How does a small helical protein hold on to a surface rich in leucine, methionine and phenylalanine, with charged groups around its rim? Nonpolar side chains need to be covered without crowding, and polar groups need partners to replace the water they lose. Our target is the SMC-Scp complex subunit ScpB from Hyphomicrobiales, and our binder is an 82-residue minibinder. Every structure and every effect on binding here comes from computation rather than experiment.

Target: MVLMAVAYFQPITRAELSKIFGKEVSRDTIASLRSAALIASRRRSPTPGAPYTYVTTRHFLAAFGMETLRDLLDIEALEDAGLLSRAAAQVEAIQAEAESEEE

Starting binder: SSIAQKIIKEQAEEVIEFLKKEIKKIKNKELKKALKEALEKYKNDPRKIFLLGIIGWVVEKNPDEEEVIEAAIKALKKLLKQ

Predicted structure:
């Protein structure tokens, strides 16, 4: 499930992923996805000590046989139903809360 | 790579288990039926499993919202036509 959440909600931190699932996302899970080159870390901010975010990679797209991330998402069904905007709003609220706590 | 494919399969299996648990909680019979059918149709397709996982997650976070239930049914029926 962690890979799914990174694919749809990237860029995202481990703490934000834990909030999405309501349970701790282990560092071992993140390390496994990184070692397979399915996700990579990115800096959210140039501020030292800021938490890393995670994103999918070109290797992730290649593993699914796709050229772009939009091909994976097949988002037309979600957009037509309004589910994508609802999911995004819930994740944005989680991300805003996480940033506020880190200040 | 074979490592990446193994991990993708494991991640998809976690989503399948999440979906099975959510299906048991669903009260709306049409939603429950549609999600069961989509899960069976796409169980070997990690892309579709991830998409179903997003639908299931939105339903899990909004279990009593009729607008969400109807939206989920609409999305699932569109996926079942593919």
């Amino acid at each position: 499930m962690v890979l799914m959440a990174v694919a749809y909600f990237q860029p995202i931190t481990r703490a934000e992923l834990s909030k999405i699932f309501g349970k701790e996302v282990s560092r071992d899970t993140i390390a496994s996805l990184r070692s397979a080159a399915l996700i990579a870390s990115r800096r959210r901010s140039p501020t030292p000590g800021a938490p890393y975010t995670y994103v999918t990679t070109r290797h992730f797209l290649a593993a699914f046989g796709m050229e772009t991330l939009r091909d994976l998402l097949d988002i037309e069904a979600l957009e037509d139903a309004g589910l994508l905007s609802r999911a995004a709003a819930q994740v944005e609220a989680i991300q805003a809360e996480a940033e506020s706590e880190e200040e | 790579s074979s490592i990446a494919q193994k991990i993708i399969k494991e991640q998809a299996e976690e989503v399948i288990e999440f979906l099975k648990k959510e299906i048991k909680k669903i009260k709306n019979k049409e939603l429950k039926k549609a999600l069961k059918e989509a899960l069976e149709k796409y169980k070997n397709d990690p892309r579709k499993i991830f998409l179903l996982g997003i639908i299931g997650w939105v339903v899990e976070k909004n279990p009593d919202e009729e607008e969400v239930i109807e939206a989920a049914i609409k999305a699932l029926k569109k996926l079942l036509k593919q």

Each candidate is made from the best design so far, the parent, and compared with it. Substitutions are always in the binder.

## Filling in at Gly53

Gly53, in the binder's third helix, only grazes target Met4. What does Gly53 to Leu do?

Result: The candidate is predicted to bind worse. Leucine reaches target Met1, but the binder's first helix loses contacts with Met4, Leu33 and Leu38, suggesting that the bulk disturbs nearby packing.

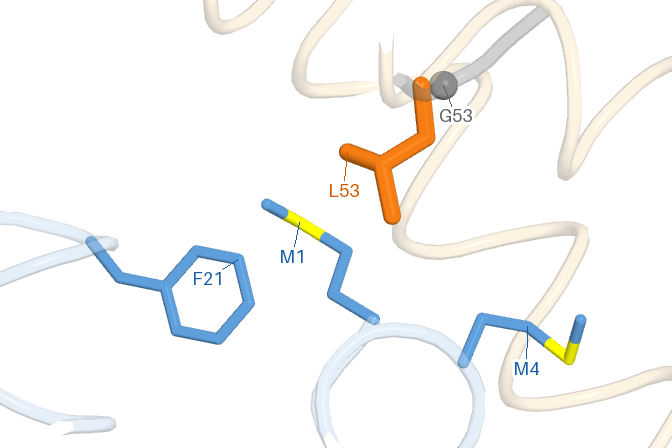
Gly53 to Leu near Met1, Met4 and Phe21, with the old side chain gray, the new one orange and target residues blue. Throughout, dashed lines are the polar contacts of just the one model drawn; the text follows the consensus of the predictions, so the two can differ.

## A charge at Val68

Val68, in the fourth helix, brushes target Leu83 and Arg86. How does Val68 to Glu fare?

Result: Predicted binding is about the same. Glu68 and binder Glu67 form salt bridges with Arg86 while binder Glu65 loses its own, so the arginine may simply be trading partners.

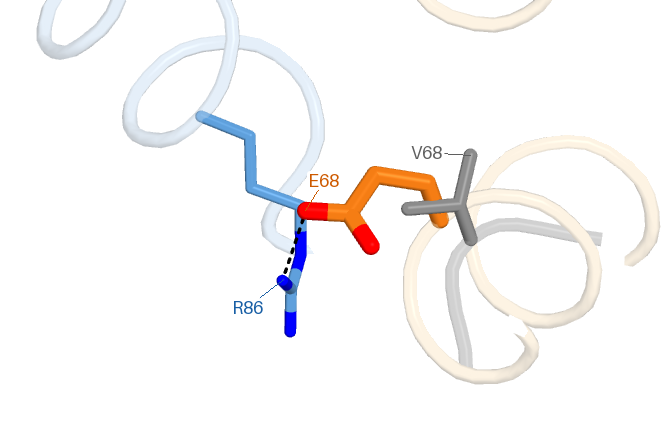
Val68 to Glu beside target Arg86.

## Along the third helix

Pro46 touches target Phe64; Arg47 touches Phe64, Met66 and Leu72; Phe50 covers Leu3, Met4 and Phe64; Val58 meets Leu83 and Ala87. What if we combine Pro46 to Leu, Arg47 to Leu, Phe50 to Ile and Val58 to Leu?

Result: This candidate is predicted to bind far worse. Leu47 makes little contact, and Ile50 exchanges target Leu3 for Tyr8. Losing the aromatic ring may matter, but no single substitution can be blamed.

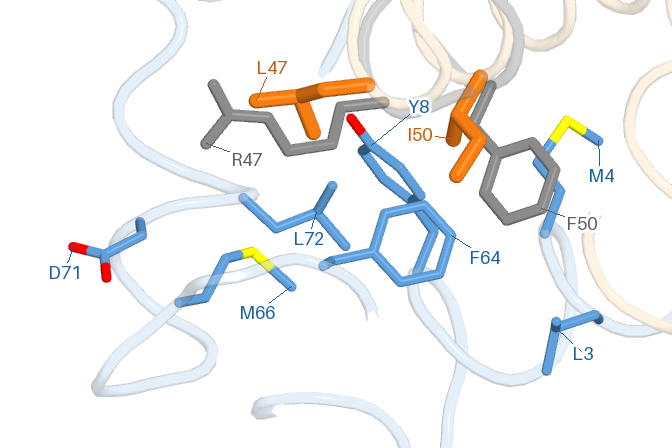
Phe50 to Ile and Arg47 to Leu near target Leu3, Met4, Tyr8, Phe64, Met66 and Leu72.

## Across the binder

Phe18 rests on target Met1 and Arg47 on the Phe64 patch, while Ala72 and Gln82 skim Leu83 and Asp74, respectively. What follows from Phe18 to Ile, Arg47 to Gln, Ala72 to Ile and Gln82 to His?

Result: Predicted binding is far worse. The modelled complex is too uncertain for us to read contacts or assign a cause.

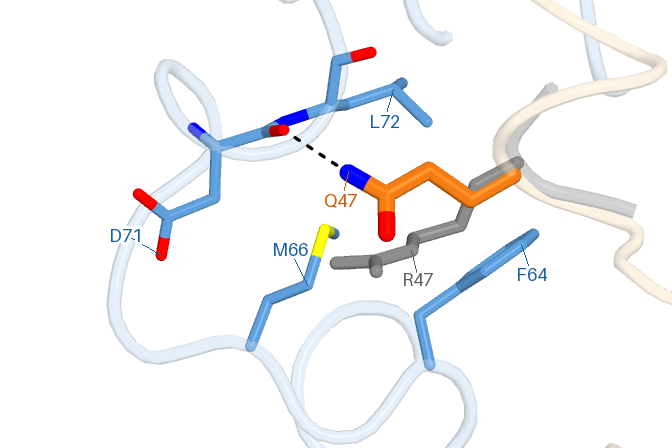
Arg47 to Gln near target Phe64, Met66, Asp71 and Leu72.

## A methyl at Gly53

Return to the glycine near target Met4. What about Gly53 to Ala?

Result: It too is predicted to bind worse. Alanine touches Met4, but binder Val15 loses that residue and Trp57 loses target Phe9. With both replacements unfavorable, close packing here seems to leave little room for a side chain.

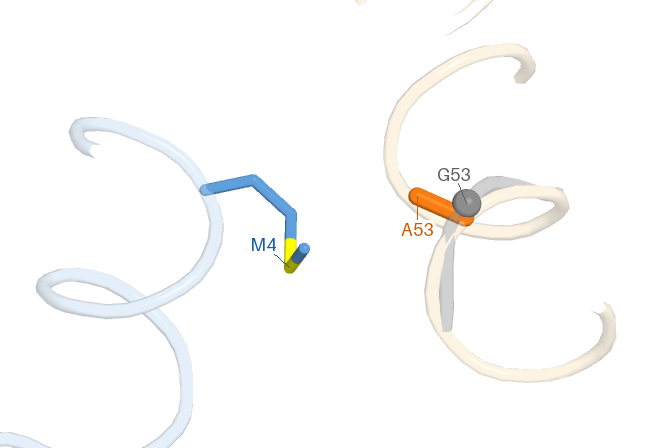
Gly53 to Ala beside target Met4.

## An indole at Ile54

Ile54, midway along the third helix, lies against target Met4, Tyr8 and Phe9. What does Ile54 to Trp bring?

Result: The prediction is far worse binding. Tryptophan adds target Ala5, but binder Trp57 loses Phe9 and Val91. The double ring probably crowds its neighbors.

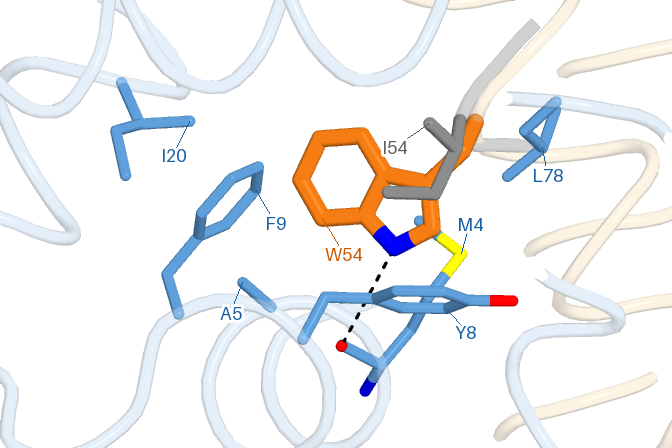
Ile54 to Trp among target Met4, Ala5, Tyr8 and Phe9.

## Nonpolar exchanges

Val15 touches target Met1 and Met4, Ile54 sits by Tyr8, Asn62 hydrogen-bonds to Gln90, and Val68 brushes Arg86. How do Val15 to Ile, Ile54 to Leu, Asn62 to Phe and Val68 to Ile fare together?

Result: Predicted binding hardly changes. Leu54 lets go of target Met4, Phe62 replaces the hydrogen bond with packing, and Ile68 rests on Arg86. Gains and losses may cancel.

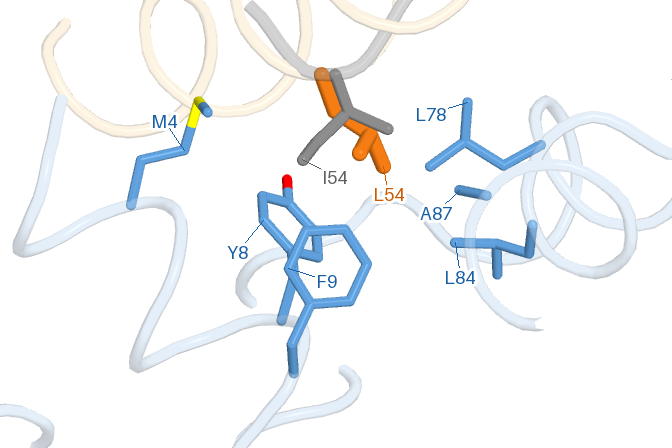
Ile54 to Leu near target Met4, Tyr8 and Phe9.

## A ring at Leu51

Leu51, in the third helix, contacts target Asp74 and Leu78. Does Leu51 to Phe matter?

Result: The candidate is predicted to bind about as well as the parent. The ring adds target Ala77, but binder Ile55 loses Leu78, so packing seems merely redistributed.

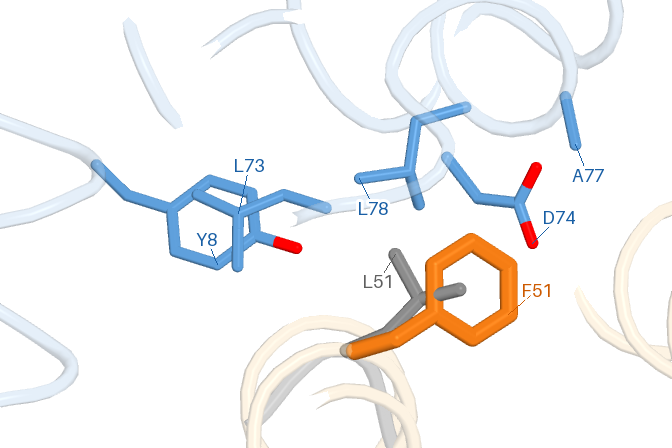
Leu51 to Phe beside target Asp74, Ala77 and Leu78.

## Shortening Arg47

Arg47 stretches over target Phe64, Met66 and Leu72. What happens with Arg47 to Ala alone?

Result: This design is predicted to bind better and becomes the parent. Alanine retains only Phe64. Why might less contact help? Arginine had no salt bridge here, and holding a long, charged side chain against a nonpolar patch probably costs more than it returns.

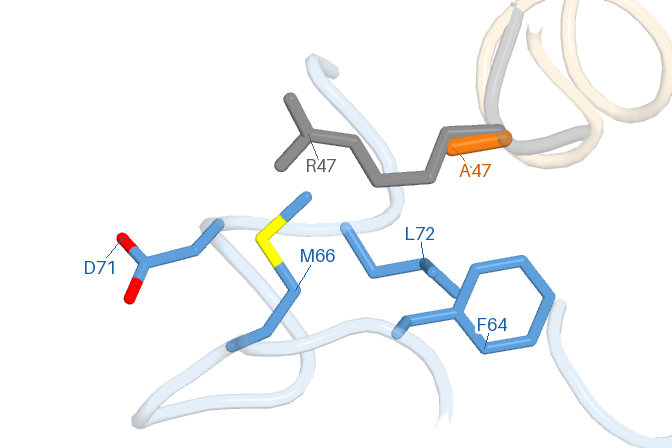
Arg47 to Ala near target Phe64, Met66 and Leu72.

## Lengthening Val58

In this parent, Val58 meets target Leu83, Arg86 and Ala87. What does Val58 to Leu do by itself?

Result: Binding is predicted to stay much the same. Leucine touches the same residues, so its extra carbon apparently finds little new to cover.

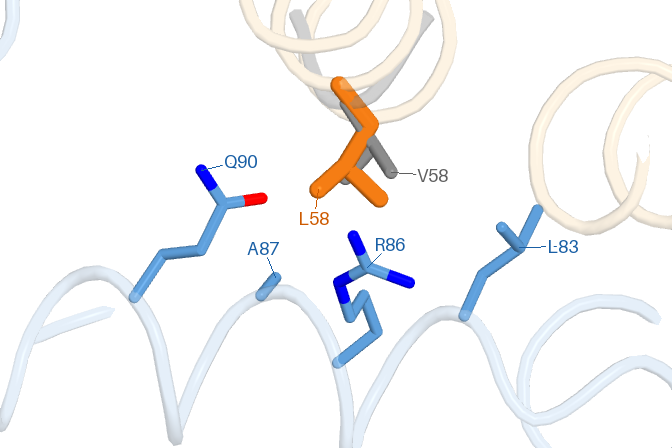
Val58 to Leu beside target Leu83, Arg86 and Ala87.

## Surface and interface together

Ile3 grazes target Ala36, Val15 touches Met1 and Met4, Lys33 has no lasting partner, and Leu51 meets Asp74 and Leu78. What of Ile3 to Glu, Val15 to Ile, Lys33 to Glu and Leu51 to Val?

Result: Predicted binding is better, and all four carry forward. Val51 adds target Leu73, Ile15 keeps both methionines, and binder Phe50 gains Phe60, while the glutamates make little or no contact. The helices may seat more closely, though we cannot credit any one substitution.

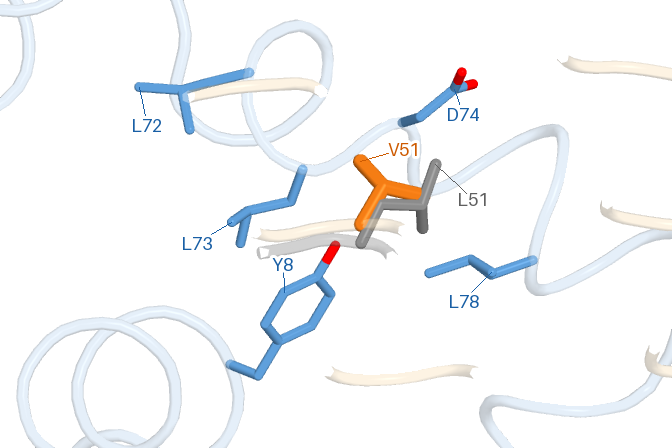
Leu51 to Val near target Leu73, Asp74 and Leu78.

## Enlarging Ala71

Ala71, in the fourth helix, rests on target Leu83. How does Ala71 to Leu compare?

Result: The candidate is predicted to bind worse. Leucine adds target Gly82, while binder Ile8 loses Ala63. The bulk might shift the binder, but the contacts offer no clear explanation.

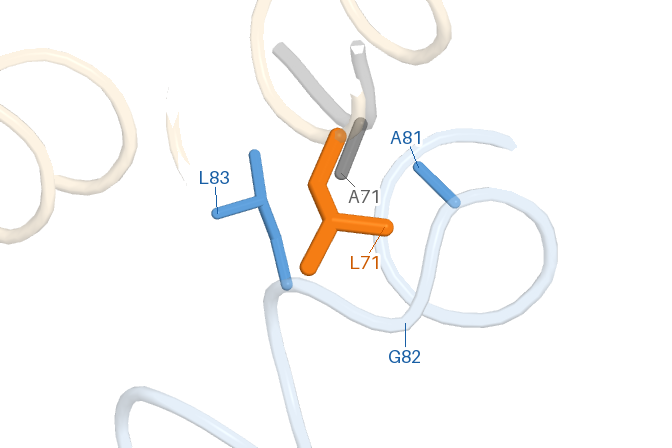
Ala71 to Leu beside target Ala81, Gly82 and Leu83.

## A hydroxyl at Phe50

Phe50 now sits among target Leu3, Met4, Phe60 and Phe64. What is the effect of Phe50 to Tyr?

Result: Far worse binding is predicted. Tyrosine loses target Phe60, and binder Pro46 and Ala47 lose Phe64 and Leu72, respectively. This nonpolar pocket likely offers the hydroxyl neither room nor a hydrogen-bond partner.

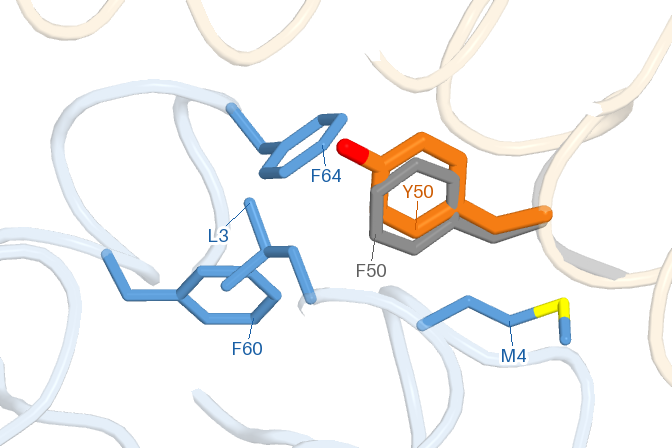
Phe50 to Tyr among target Leu3, Met4, Phe60 and Phe64.

## A phenol at Ile55

Ile55, in the third helix, lies on target Leu78 and Leu83. And Ile55 to Tyr?

Result: It is predicted to bind worse. Tyrosine keeps both leucines, but binder Ile8, Pro46 and Ala47 each lose a contact, as though the larger side chain tilts the binder.

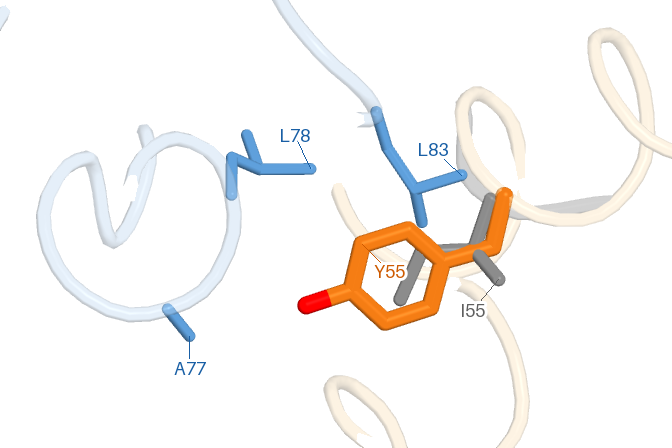
Ile55 to Tyr near target Ala77, Leu78 and Leu83.

## Removing a charge at Glu14

Glu14, in the first helix, lies against target Met1 and hydrogen-bonds to its backbone. What does Glu14 to Met change?

Result: Predicted binding is worse. Methionine scarcely reaches Met1, and the hydrogen bond disappears. A carboxylate probably suits the exposed backbone at the start of the target chain.

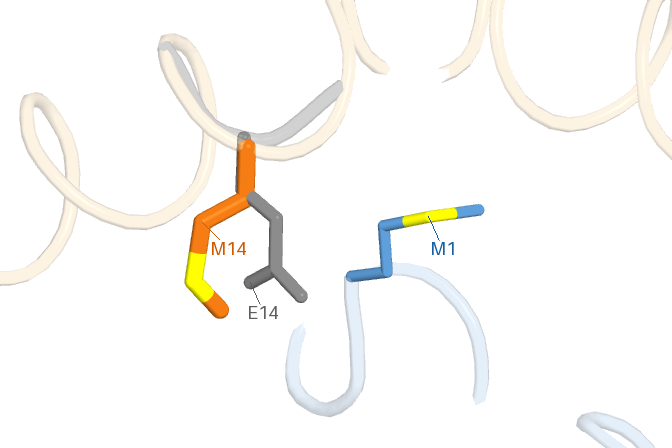
Glu14 to Met beside target Met1.

## A phenyl at Ile54

Ile54 still touches target Met4, Tyr8 and Phe9. Where does Ile54 to Phe lead?

Result: The candidate is predicted to bind better and becomes the parent. The ring gives up Met4, keeps Tyr8 and Phe9, and reaches target Leu78, Leu83, Leu84 and Ala87. It appears to fill space that isoleucine and leucine leave open, without tryptophan's excess bulk.

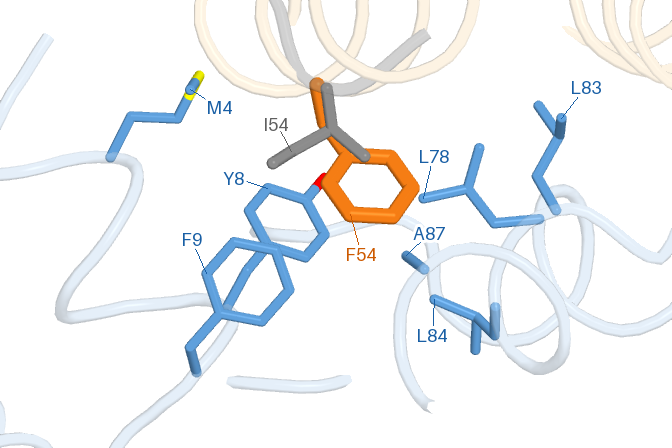
Ile54 to Phe among target Tyr8, Phe9, Leu78, Leu83, Leu84 and Ala87.

## Changing the aromatics

Glu3 touches target Ala36, Phe18 rests on Met1, and Phe50 and Phe54 occupy their pockets. What comes of Glu3 to Arg, Phe18 to Leu, Phe50 to Tyr and Phe54 to His?

Result: This combination is predicted to bind far worse. Tyr50 again loses target Phe60, and His54 keeps only Tyr8 and Phe9. Tyr50 was very costly alone and could suffice to explain this; polar histidine may add to the loss.

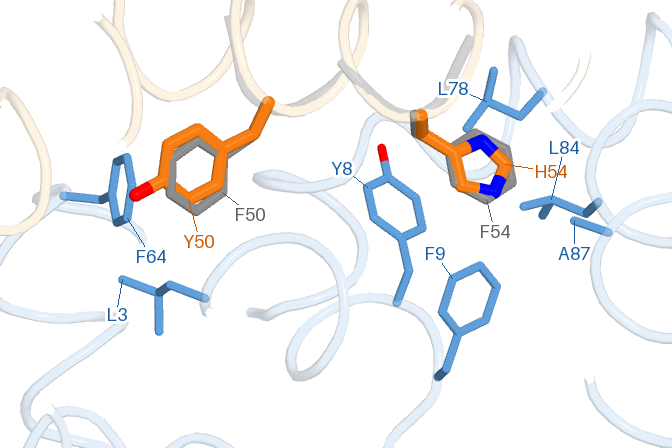
Phe54 to His and Phe50 to Tyr near target Leu3, Tyr8, Phe9 and Phe64.

## What does this target want?

The best design carries Ile3 to Glu, Val15 to Ile, Lys33 to Glu, Arg47 to Ala, Leu51 to Val and Ile54 to Phe. It is predicted to bind far better than the starting binder, with a confidently modelled interface.

Final binder: SSEAQKIIKEQAEEIIEFLKKEIKKIKNKELKEALKEALEKYKNDPAKIFVLGFIGWVVEKNPDEEEVIEAAIKALKKLLKQ

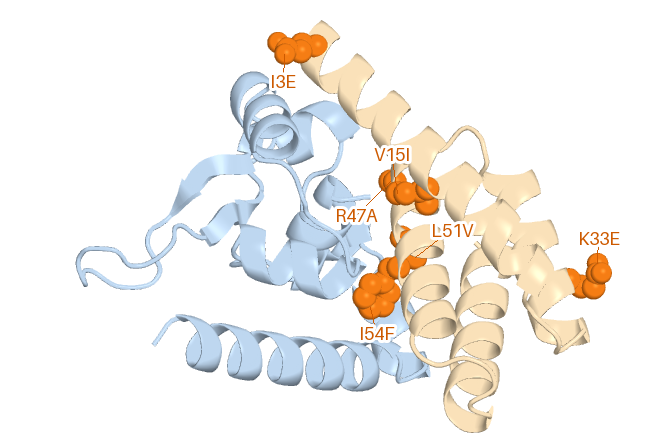
The final complex, with the target pale blue, the binder pale orange and side chains that differ from the start as orange spheres.

The predictions favor a nonpolar core on the binder's third helix: Phe50 against target Leu3, Met4, Phe60 and Phe64, and Phe54 between Tyr8, Phe9 and the leucines opposite. Trp57, never substituted, extends this core to target Ile20 and Ala87. Around it, they favor small or compact binder residues: Ala47, Gly53, Ile55 and Ala71. Positions 51 and 58 tolerate nonpolar side chains of different sizes.

At the rim, the models favor keeping Glu14 on the backbone of target Met1, while extra acid near target Arg86 brings no gain. They disfavor arginine at binder position 47, a hydroxyl on the ring at 50, tryptophan at 54, and added bulk at 53, 55 or 71.